A proline sits midway along a loop of our target, a transcriptional regulator of the AraC family from Verrucomicrobiota. Its rigid, nonpolar ring lies among serines, an isoleucine and a leucine, with acidic residues nearby. Our binder is a helical minibinder of 63 residues. All structures and outcomes here are computed, so treat them as plausible but untested predictions.

Target sequence: MRQQIESIAIKHMVCPRCVTSVESIAARLGLQVESVSLGEVKLGQPLAEAELRSFAEALESRGFEILVSKDRRLINRIKSLILERIHYADISSPLKLSAYLAESLNHDYSYLSKVFSSVEAVTVERYSMLQRIERGKELLSYGELNITEIAELLDFSSAAHFSAQFKRETGMSPSQFKKSDRPARRSLDSI

Starting binder: SELERAAREYIRRYLPMRAEFRNVIRNPGKYSEETREYARRQLRKKTRRFFRKLRRMLRRIAQ

Co-folded model of the target and the binder:
Amino acid sequence: MRQQIESIAIKHMVCPRCVTSVESIAARLGLQVESVSLGEVKLGQPLAEAELRSFAEALESRGFEILVSKDRRLINRIKSLILERIHYADISSPLKLSAYLAESLNHDYSYLSKVFSSVEAVTVERYSMLQRIERGKELLSYGELNITEIAELLDFSSAAHFSAQFKRETGMSPSQFKKSDRPARRSLDSI
Amino acid sequence: SELERAAREYIRRYLPMRAEFRNVIRNPGKYSEETREYARRQLRKKTRRFFRKLRRMLRRIAQ
């Protein structure tokens, strides 16, 4: 028999007094808590909907916030897989994006697409296109590849297709972007 | 040298990738015809790109 333990991620629980505060809230609400540590509450079993609502309200009143952890983690994994695929396009998976995500995440693509769209306000496909264009900007700035080579690397059907999408998303052609581009002036660690 | 190391690393990355593509292409029991055709097209593109880049690297090493 496997023991079921649920973990709830808590934003802003970053100090020992925060942990004590969250423990007090859980105890006051009568919740069966296995442990509380920085950023996390572990439970012996899932909270009922009413319990979760009460917990979230009490946490919010003290400046904490429950992350909707399962869907957010799935969304973040989808984004990470797309970015990895784009950045390593010359040696990446033999699967098209939908099959790649479905296999990597062990979920039907229709489910992944629905969850992503419901949270992110754009489709997985739209997100992928936007990220491919951002990678295109980086490759143009490096100056090592010509426009045809970039289009091929990023899996556009042609240089014309890449240029049209690039202009749609940025307001200028790849050639115009390359001419207007300047060496990076700010640190990459400024984010 | 750095160029020789980069060329060896590039080959080291390419060979397992090719094997992975061939595994998909040769497995109709697990992968649809659409998926296998996509993998075939991508492998042709990646192989052409691989040899083009490798030739450029080797030319620079010989200089």

The starting binder has no reliable modelled position on the target. It is our first working design, and each variant is built from, and compared with, the working design of the moment.

## Variant 1: Y38L/K45F

Q: Binder residues Tyr38 and Lys45, both in the second helix, have no dependable partners yet. What is Y38L/K45F likely to do to binding?

A: Likely diminish it. Trading two hydrogen-bonding side chains for greasy ones leaves the binder's position unresolved, so no contacts explain the decline.

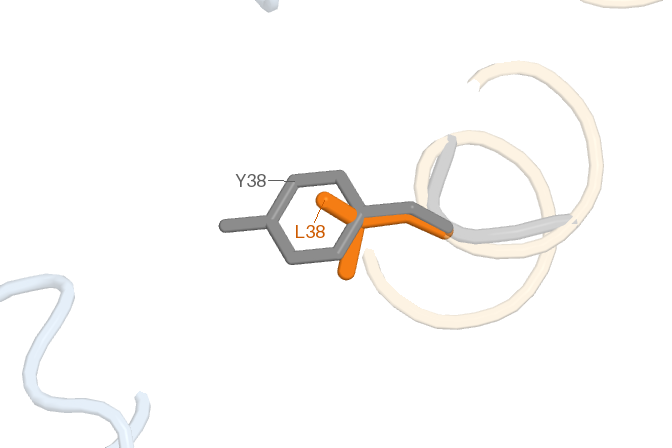
Y38L, with the old binder laid onto the new pose; close-ups show the old side chain gray, the new one orange and target residues blue, though none is near enough to draw here. Here and below, any dashes link polar atoms that lie close in one sampled model; the text goes by what most predictions agree on, which may be fewer bonds.

## Variant 2: E34K/R56Q

Q: Glu34 and Arg56, toward opposite ends of the binder's second helix, also lack known partners. What consequence does E34K/R56Q have for binding?

A: Predicted binding becomes weaker. One charge is reversed and another removed, but with the pose still uncertain we cannot say which matters.

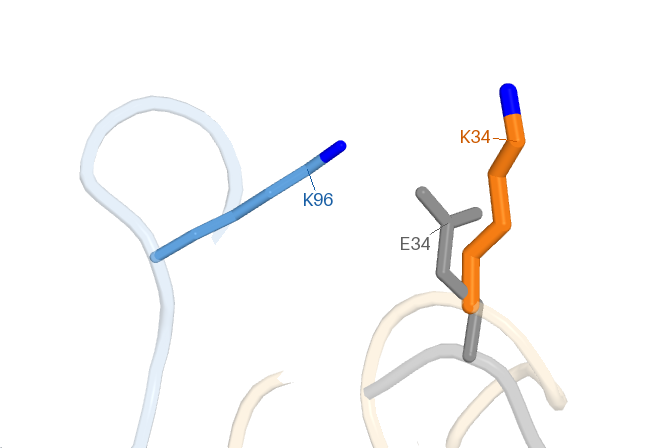
E34K, with target Lys96.

## Variant 3: Y38H/R52K

Q: Y38H/R52K puts a smaller ring and a different positive group into the second helix, at positions without established contacts. Does it weaken binding?

A: Yes, the model says it does. These fairly conservative substitutions again give no trustworthy interface to interpret.

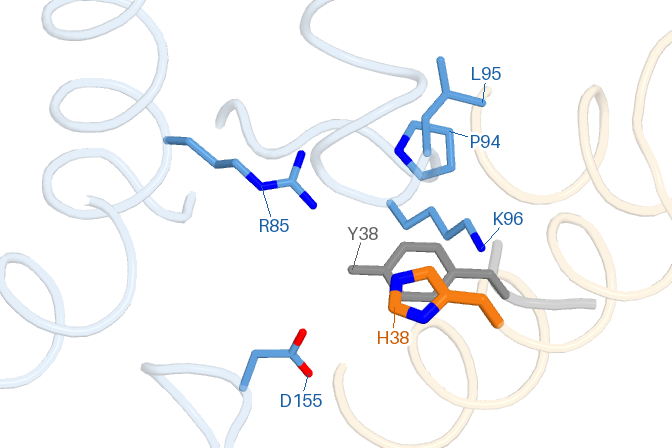
Y38H, with target Arg85, Pro94, Leu95, Lys96 and Asp155.

## Variant 4: F21I/Y38D

Q: Phe21, in the binder's first helix, has no more of a known partner than Tyr38. Would swapping the working design for F21I/Y38D improve our hit?

A: No, a predicted setback, and the binder remains unplaced. Isoleucine and aspartate might suit these helices less well than the rings they replace, but that is conjecture.

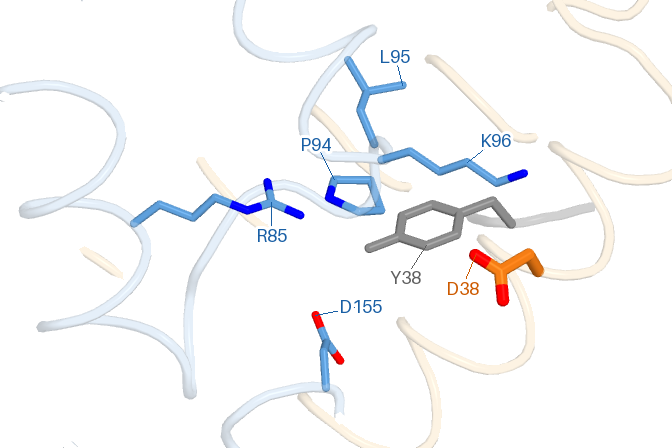
Y38D, with target Arg85, Pro94, Leu95, Lys96 and Asp155.

## Variant 5: Y10F/F21L

Q: Y10F/F21L removes a hydroxyl and a ring from the first helix, where no contacts are yet defined. What is it likely to do to binding?

A: Likely reduce it. Both positions stay hydrophobic, and no convincing pose emerges to show why they fare worse.

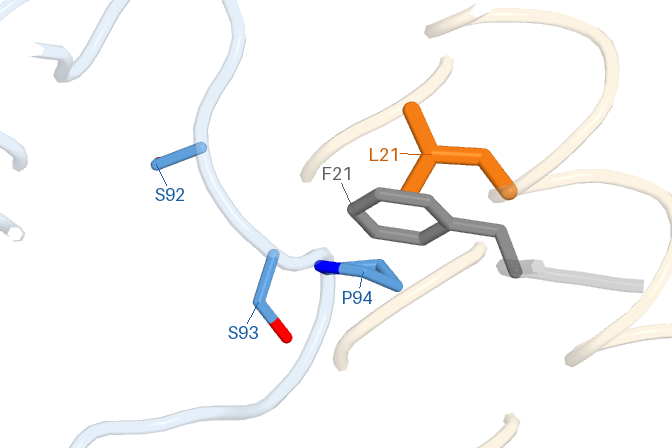
F21L, with target Ser92, Ser93 and Pro94.

## Variant 6: E20W

Q: Glu20, in the binder's first helix, has no assigned partner either. How does E20W affect binding?

A: Binding is expected to weaken. Tryptophan offers a broad nonpolar face, yet the binder finds no definite place to sit, and the cause stays unclear.

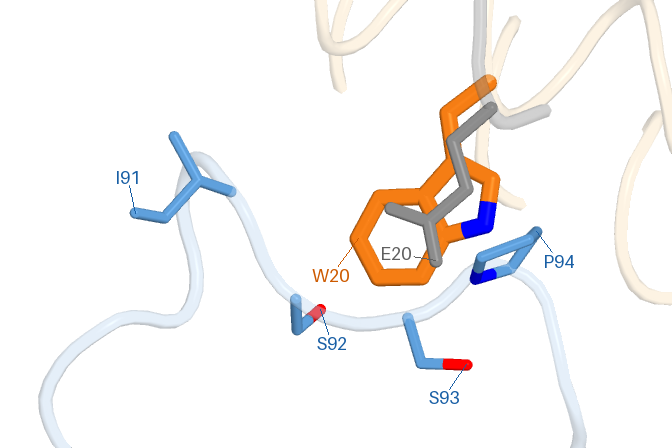
E20W, with target Ile91, Ser92, Ser93 and Pro94.

## Variant 7: L43F/R49Y

Q: L43F/R49Y adds two aromatic rings to the second helix, replacing residues with no dependable contacts. Does it weaken binding?

A: No, it greatly strengthens predicted binding, and a defined pose appears. Binder Tyr49 rests against target Asp90 and Leu153, while Phe43 only grazes target Pro94. A ring spanning the target's loop and a neighbouring helix plausibly steadies the complex, although the two substitutions are not tested separately. Both enter the working design.

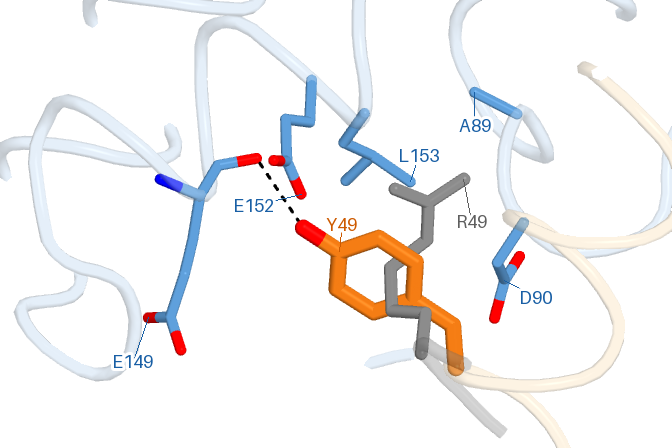
R49Y, with target Ala89, Asp90, Glu149, Glu152 and Leu153.

## Variant 8: Y10F

Q: In this pose, binder Tyr10 hydrogen-bonds to target Asp90 and lies against both it and Ile91. Would switching to Y10F improve our hit?

A: No, the prediction is a step backward. Phe10 holds no lasting contact with the target. The binder also loses the contacts of Arg13 with target Tyr88, Met17 with Pro94, and Glu20 with Ser93. In exchange, its Phe21 and Val24 meet Pro94, and its Lys46 bonds to the backbone of Leu153, apparently without making up the loss. Since only a hydroxyl is removed, its bond to Asp90 probably helps hold the first helix in place.

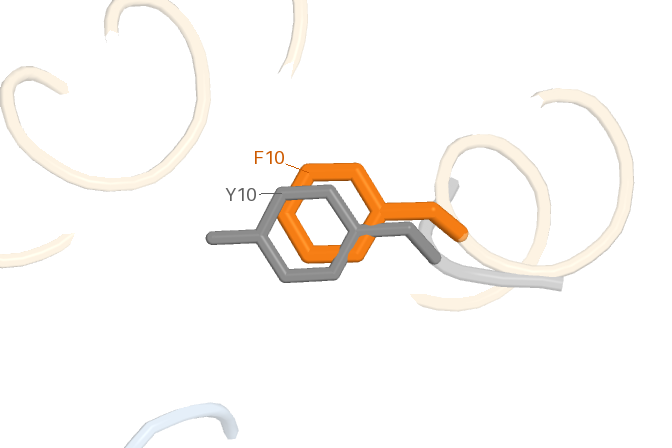
Y10F, with the old binder laid onto the new pose and no target residue near enough to draw.

## Variant 9: Y10F/Y38Q

Q: Tyr10 is still bonded to target Asp90. Binder Tyr38 covers target Leu95 and Lys96 and hydrogen-bonds to Asp155. What is Y10F/Y38Q likely to do to binding?

A: Likely diminish it sharply, and the pose becomes unreliable again. The fall exceeds that of Y10F alone, suggesting that Tyr38 matters too. Glutamine can hydrogen-bond but has no flat ring to lay over nonpolar surface. The earlier variants with leucine, histidine or aspartate here are consistent with this, though each carries a second substitution.

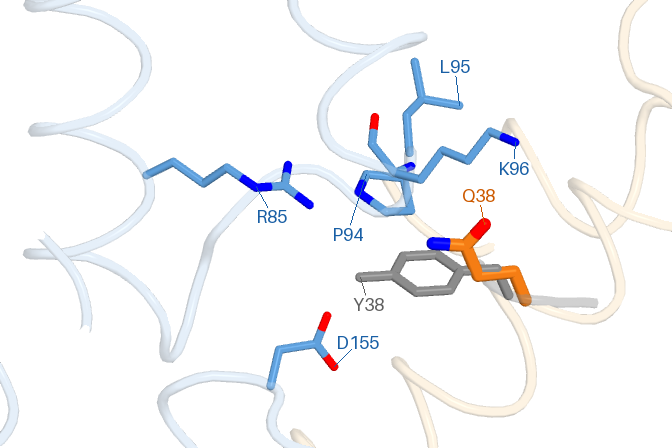
Y38Q, with target Arg85, Pro94, Leu95, Lys96 and Asp155.

## Variant 10: I25M

Q: Ile25, in the binder's first helix, makes no persistent contact with the target. What consequence does I25M have for binding?

A: Modelled binding becomes stronger. Met25 does not engage the target either, so contacts cannot explain the gain. Perhaps an unbranched side chain suits the helix or the binder's own packing better. The working design takes on I25M.

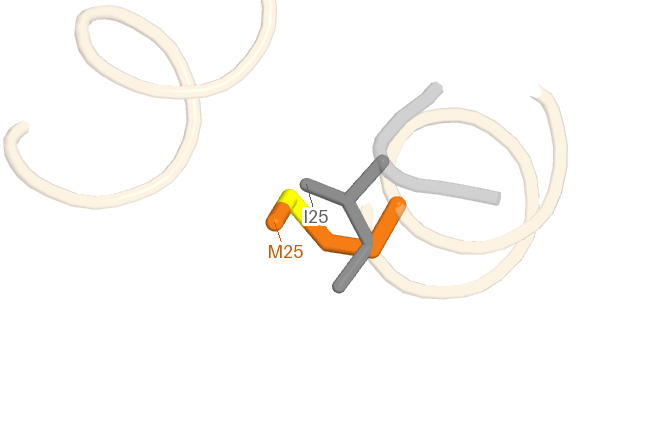
I25M, with no target residue near enough to draw.

## Variant 11: E34S/K46M

Q: Binder Glu34 forms a salt bridge with target Lys96. Binder Lys46 leans on Asp90 and hydrogen-bonds to Ser92 and to the backbone of Ala89 and Ser92. Does E34S/K46M weaken binding?

A: Yes, severely, according to the model. Ser34 hardly reaches Lys96, and Met46 settles against target Ile91. Binder Phe21 gains contact with Ser92, Ser93 and Pro94, while Glu20 leaves Ser93 and its position near Glu103. Methionine has roughly lysine's length but no amino group to donate to the loop's oxygens, and serine cannot supply a salt bridge. Either loss, or both, could be responsible.

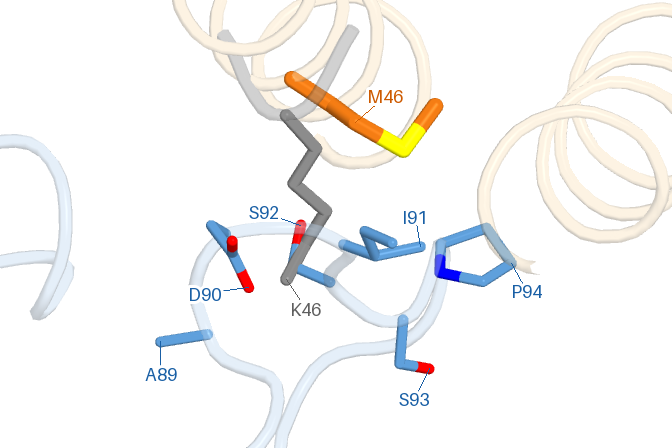
K46M, with target Ala89, Asp90, Ile91, Ser92, Ser93 and Pro94.

## Variant 12: R13I

Q: Arg13, in the binder's first helix, lies against target Ile91. Would exchanging the working design for R13I improve our hit?

A: No, a large predicted setback. Ile13 still touches Ile91, so the contacts leave the result unexplained. Arginine's reach, its charge or its greater comfort in a helix may be what is missed. A hydrophobic neighbour does not always call for a hydrophobic residue.

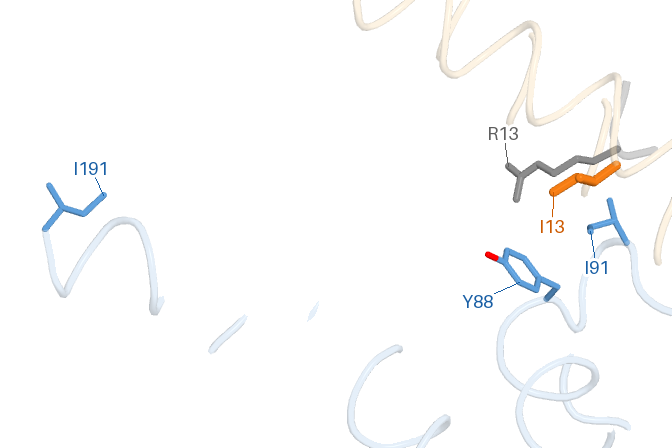
R13I, with target Tyr88, Ile91 and Ile191.

## Variant 13: M17L/Y49R

Q: Binder Met17 nestles against target Ile91 and Pro94, and binder Tyr49 now touches Asp90, Leu145 and Leu153. What is M17L/Y49R likely to do to binding?

A: Likely weaken it greatly. Leu17 keeps methionine's partners, but Arg49 retains only Leu153, and the pose shifts. Binder Lys45 loses its hydrogen bond to the backbone of target Glu152, Arg52 loses its salt bridge with Glu149, and Glu20 moves away from Glu103. Flexible arginine may fill this patch less well than a ring, though M17L could share the blame.

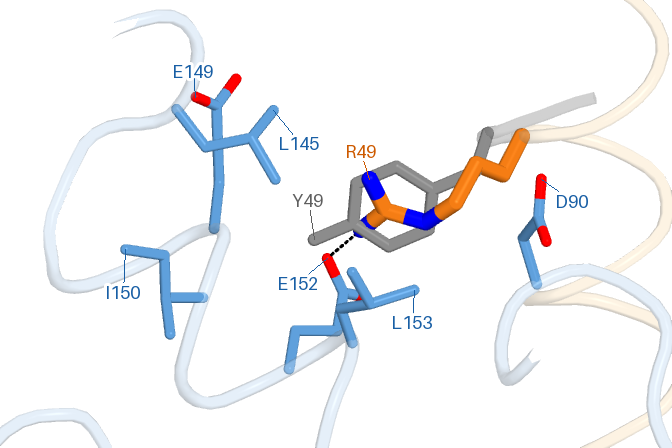
Y49R, with target Asp90, Leu145, Glu149, Ile150, Glu152 and Leu153.

## Variant 14: Y49H/R56T

Q: Tyr49 keeps those contacts with Asp90, Leu145 and Leu153, and binder Arg56 forms a salt bridge with target Glu144. What does Y49H/R56T mean for binding?

A: Predicted binding becomes stronger. His49 sits against target Glu149 and Leu153 and hydrogen-bonds to Glu152, while Thr56 has no regular partner. Binder Arg13 gains a hydrogen bond to Tyr88, and Arg52 gives up its bridge with Glu149. A compact polar ring may suit a leucine bordered by glutamates, although we cannot divide the credit between the substitutions. Both are carried forward.

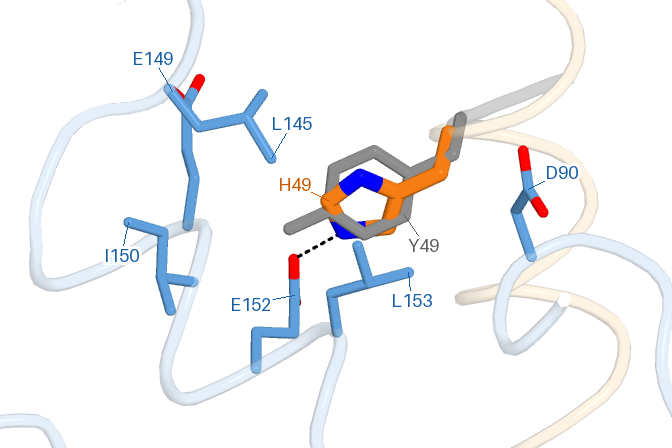
Y49H, with target Asp90, Leu145, Glu149, Ile150, Glu152 and Leu153.

## Variant 15: E20K/F21K

Q: Binder Glu20 hydrogen-bonds to target Ser93 and touches it and Pro94, but sits near the like charge of Glu103. Binder Phe21 just brushes Pro94. Does E20K/F21K weaken binding?

A: Yes, heavily in the prediction, and the pose is no longer dependable. Lysine at 20 might relieve the repulsion, but it cannot accept a hydrogen bond as glutamate can. Lysine at 21 puts charge where a ring may support the binder's fold. Either could explain the loss.

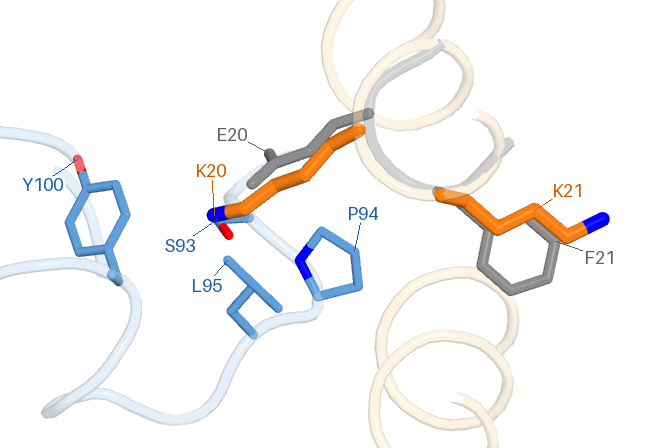
E20K/F21K, with the variant laid onto the earlier design's pose and target Ser93, Pro94, Leu95 and Tyr100 drawn.

## The design and its site

The best design overall is variant 14, which differs from the start by I25M/L43F/R49H/R56T. It has a confidently modelled interface and far better predicted binding.

Final binder: SELERAAREYIRRYLPMRAEFRNVMRNPGKYSEETREYARRQFRKKTRHFFRKLRTMLRRIAQ

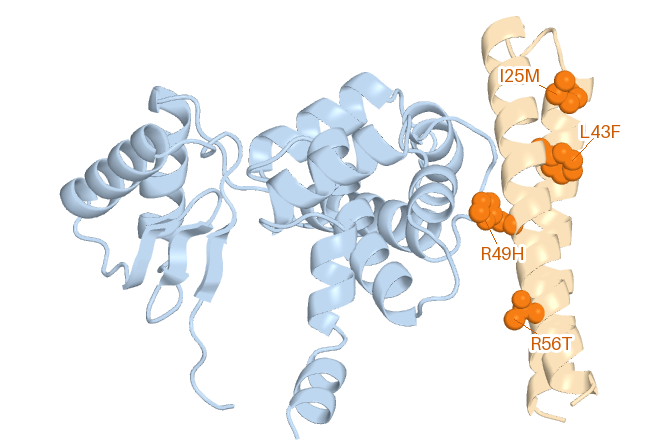
The whole final complex, with the target pale blue, the binder pale orange and the side chains that differ from the start as orange spheres.

Along the target's loop, the predictions favor nonpolar cover combined with well-placed hydrogen bonds. Binder Tyr10, Arg13, Tyr14 and Met17 surround target Ile91, while Met17, Ala39 and Gln42 meet Pro94, and Val24, Tyr31 and Tyr38 cover Leu95. The model prefers a tyrosine at 10 for Asp90 and a long arginine at 13 for Tyr88 and Ile91. With less certainty, it favors tyrosine at 38 for Asp155, lysine at 46 for the loop's backbone, and glutamates at 20 and 34 for Ser93 and Lys96.

At the target's acidic helical patch, the predictions favor a ring at binder position 49 against Leu153, with histidine in the best design. Around it, binder Lys45, Arg48 and Arg60 pair with target Asp155, Glu152 and Glu144, respectively, while Arg56 appears dispensable. Methionine is preferred to isoleucine at 25, away from the interface. The predictions argue against removing the hydroxyl at 10 or putting isoleucine at 13 and, from paired substitutions only, against losing the ring at 38 or 49, stripping the charges from 34 and 46, or placing lysines at 20 and 21.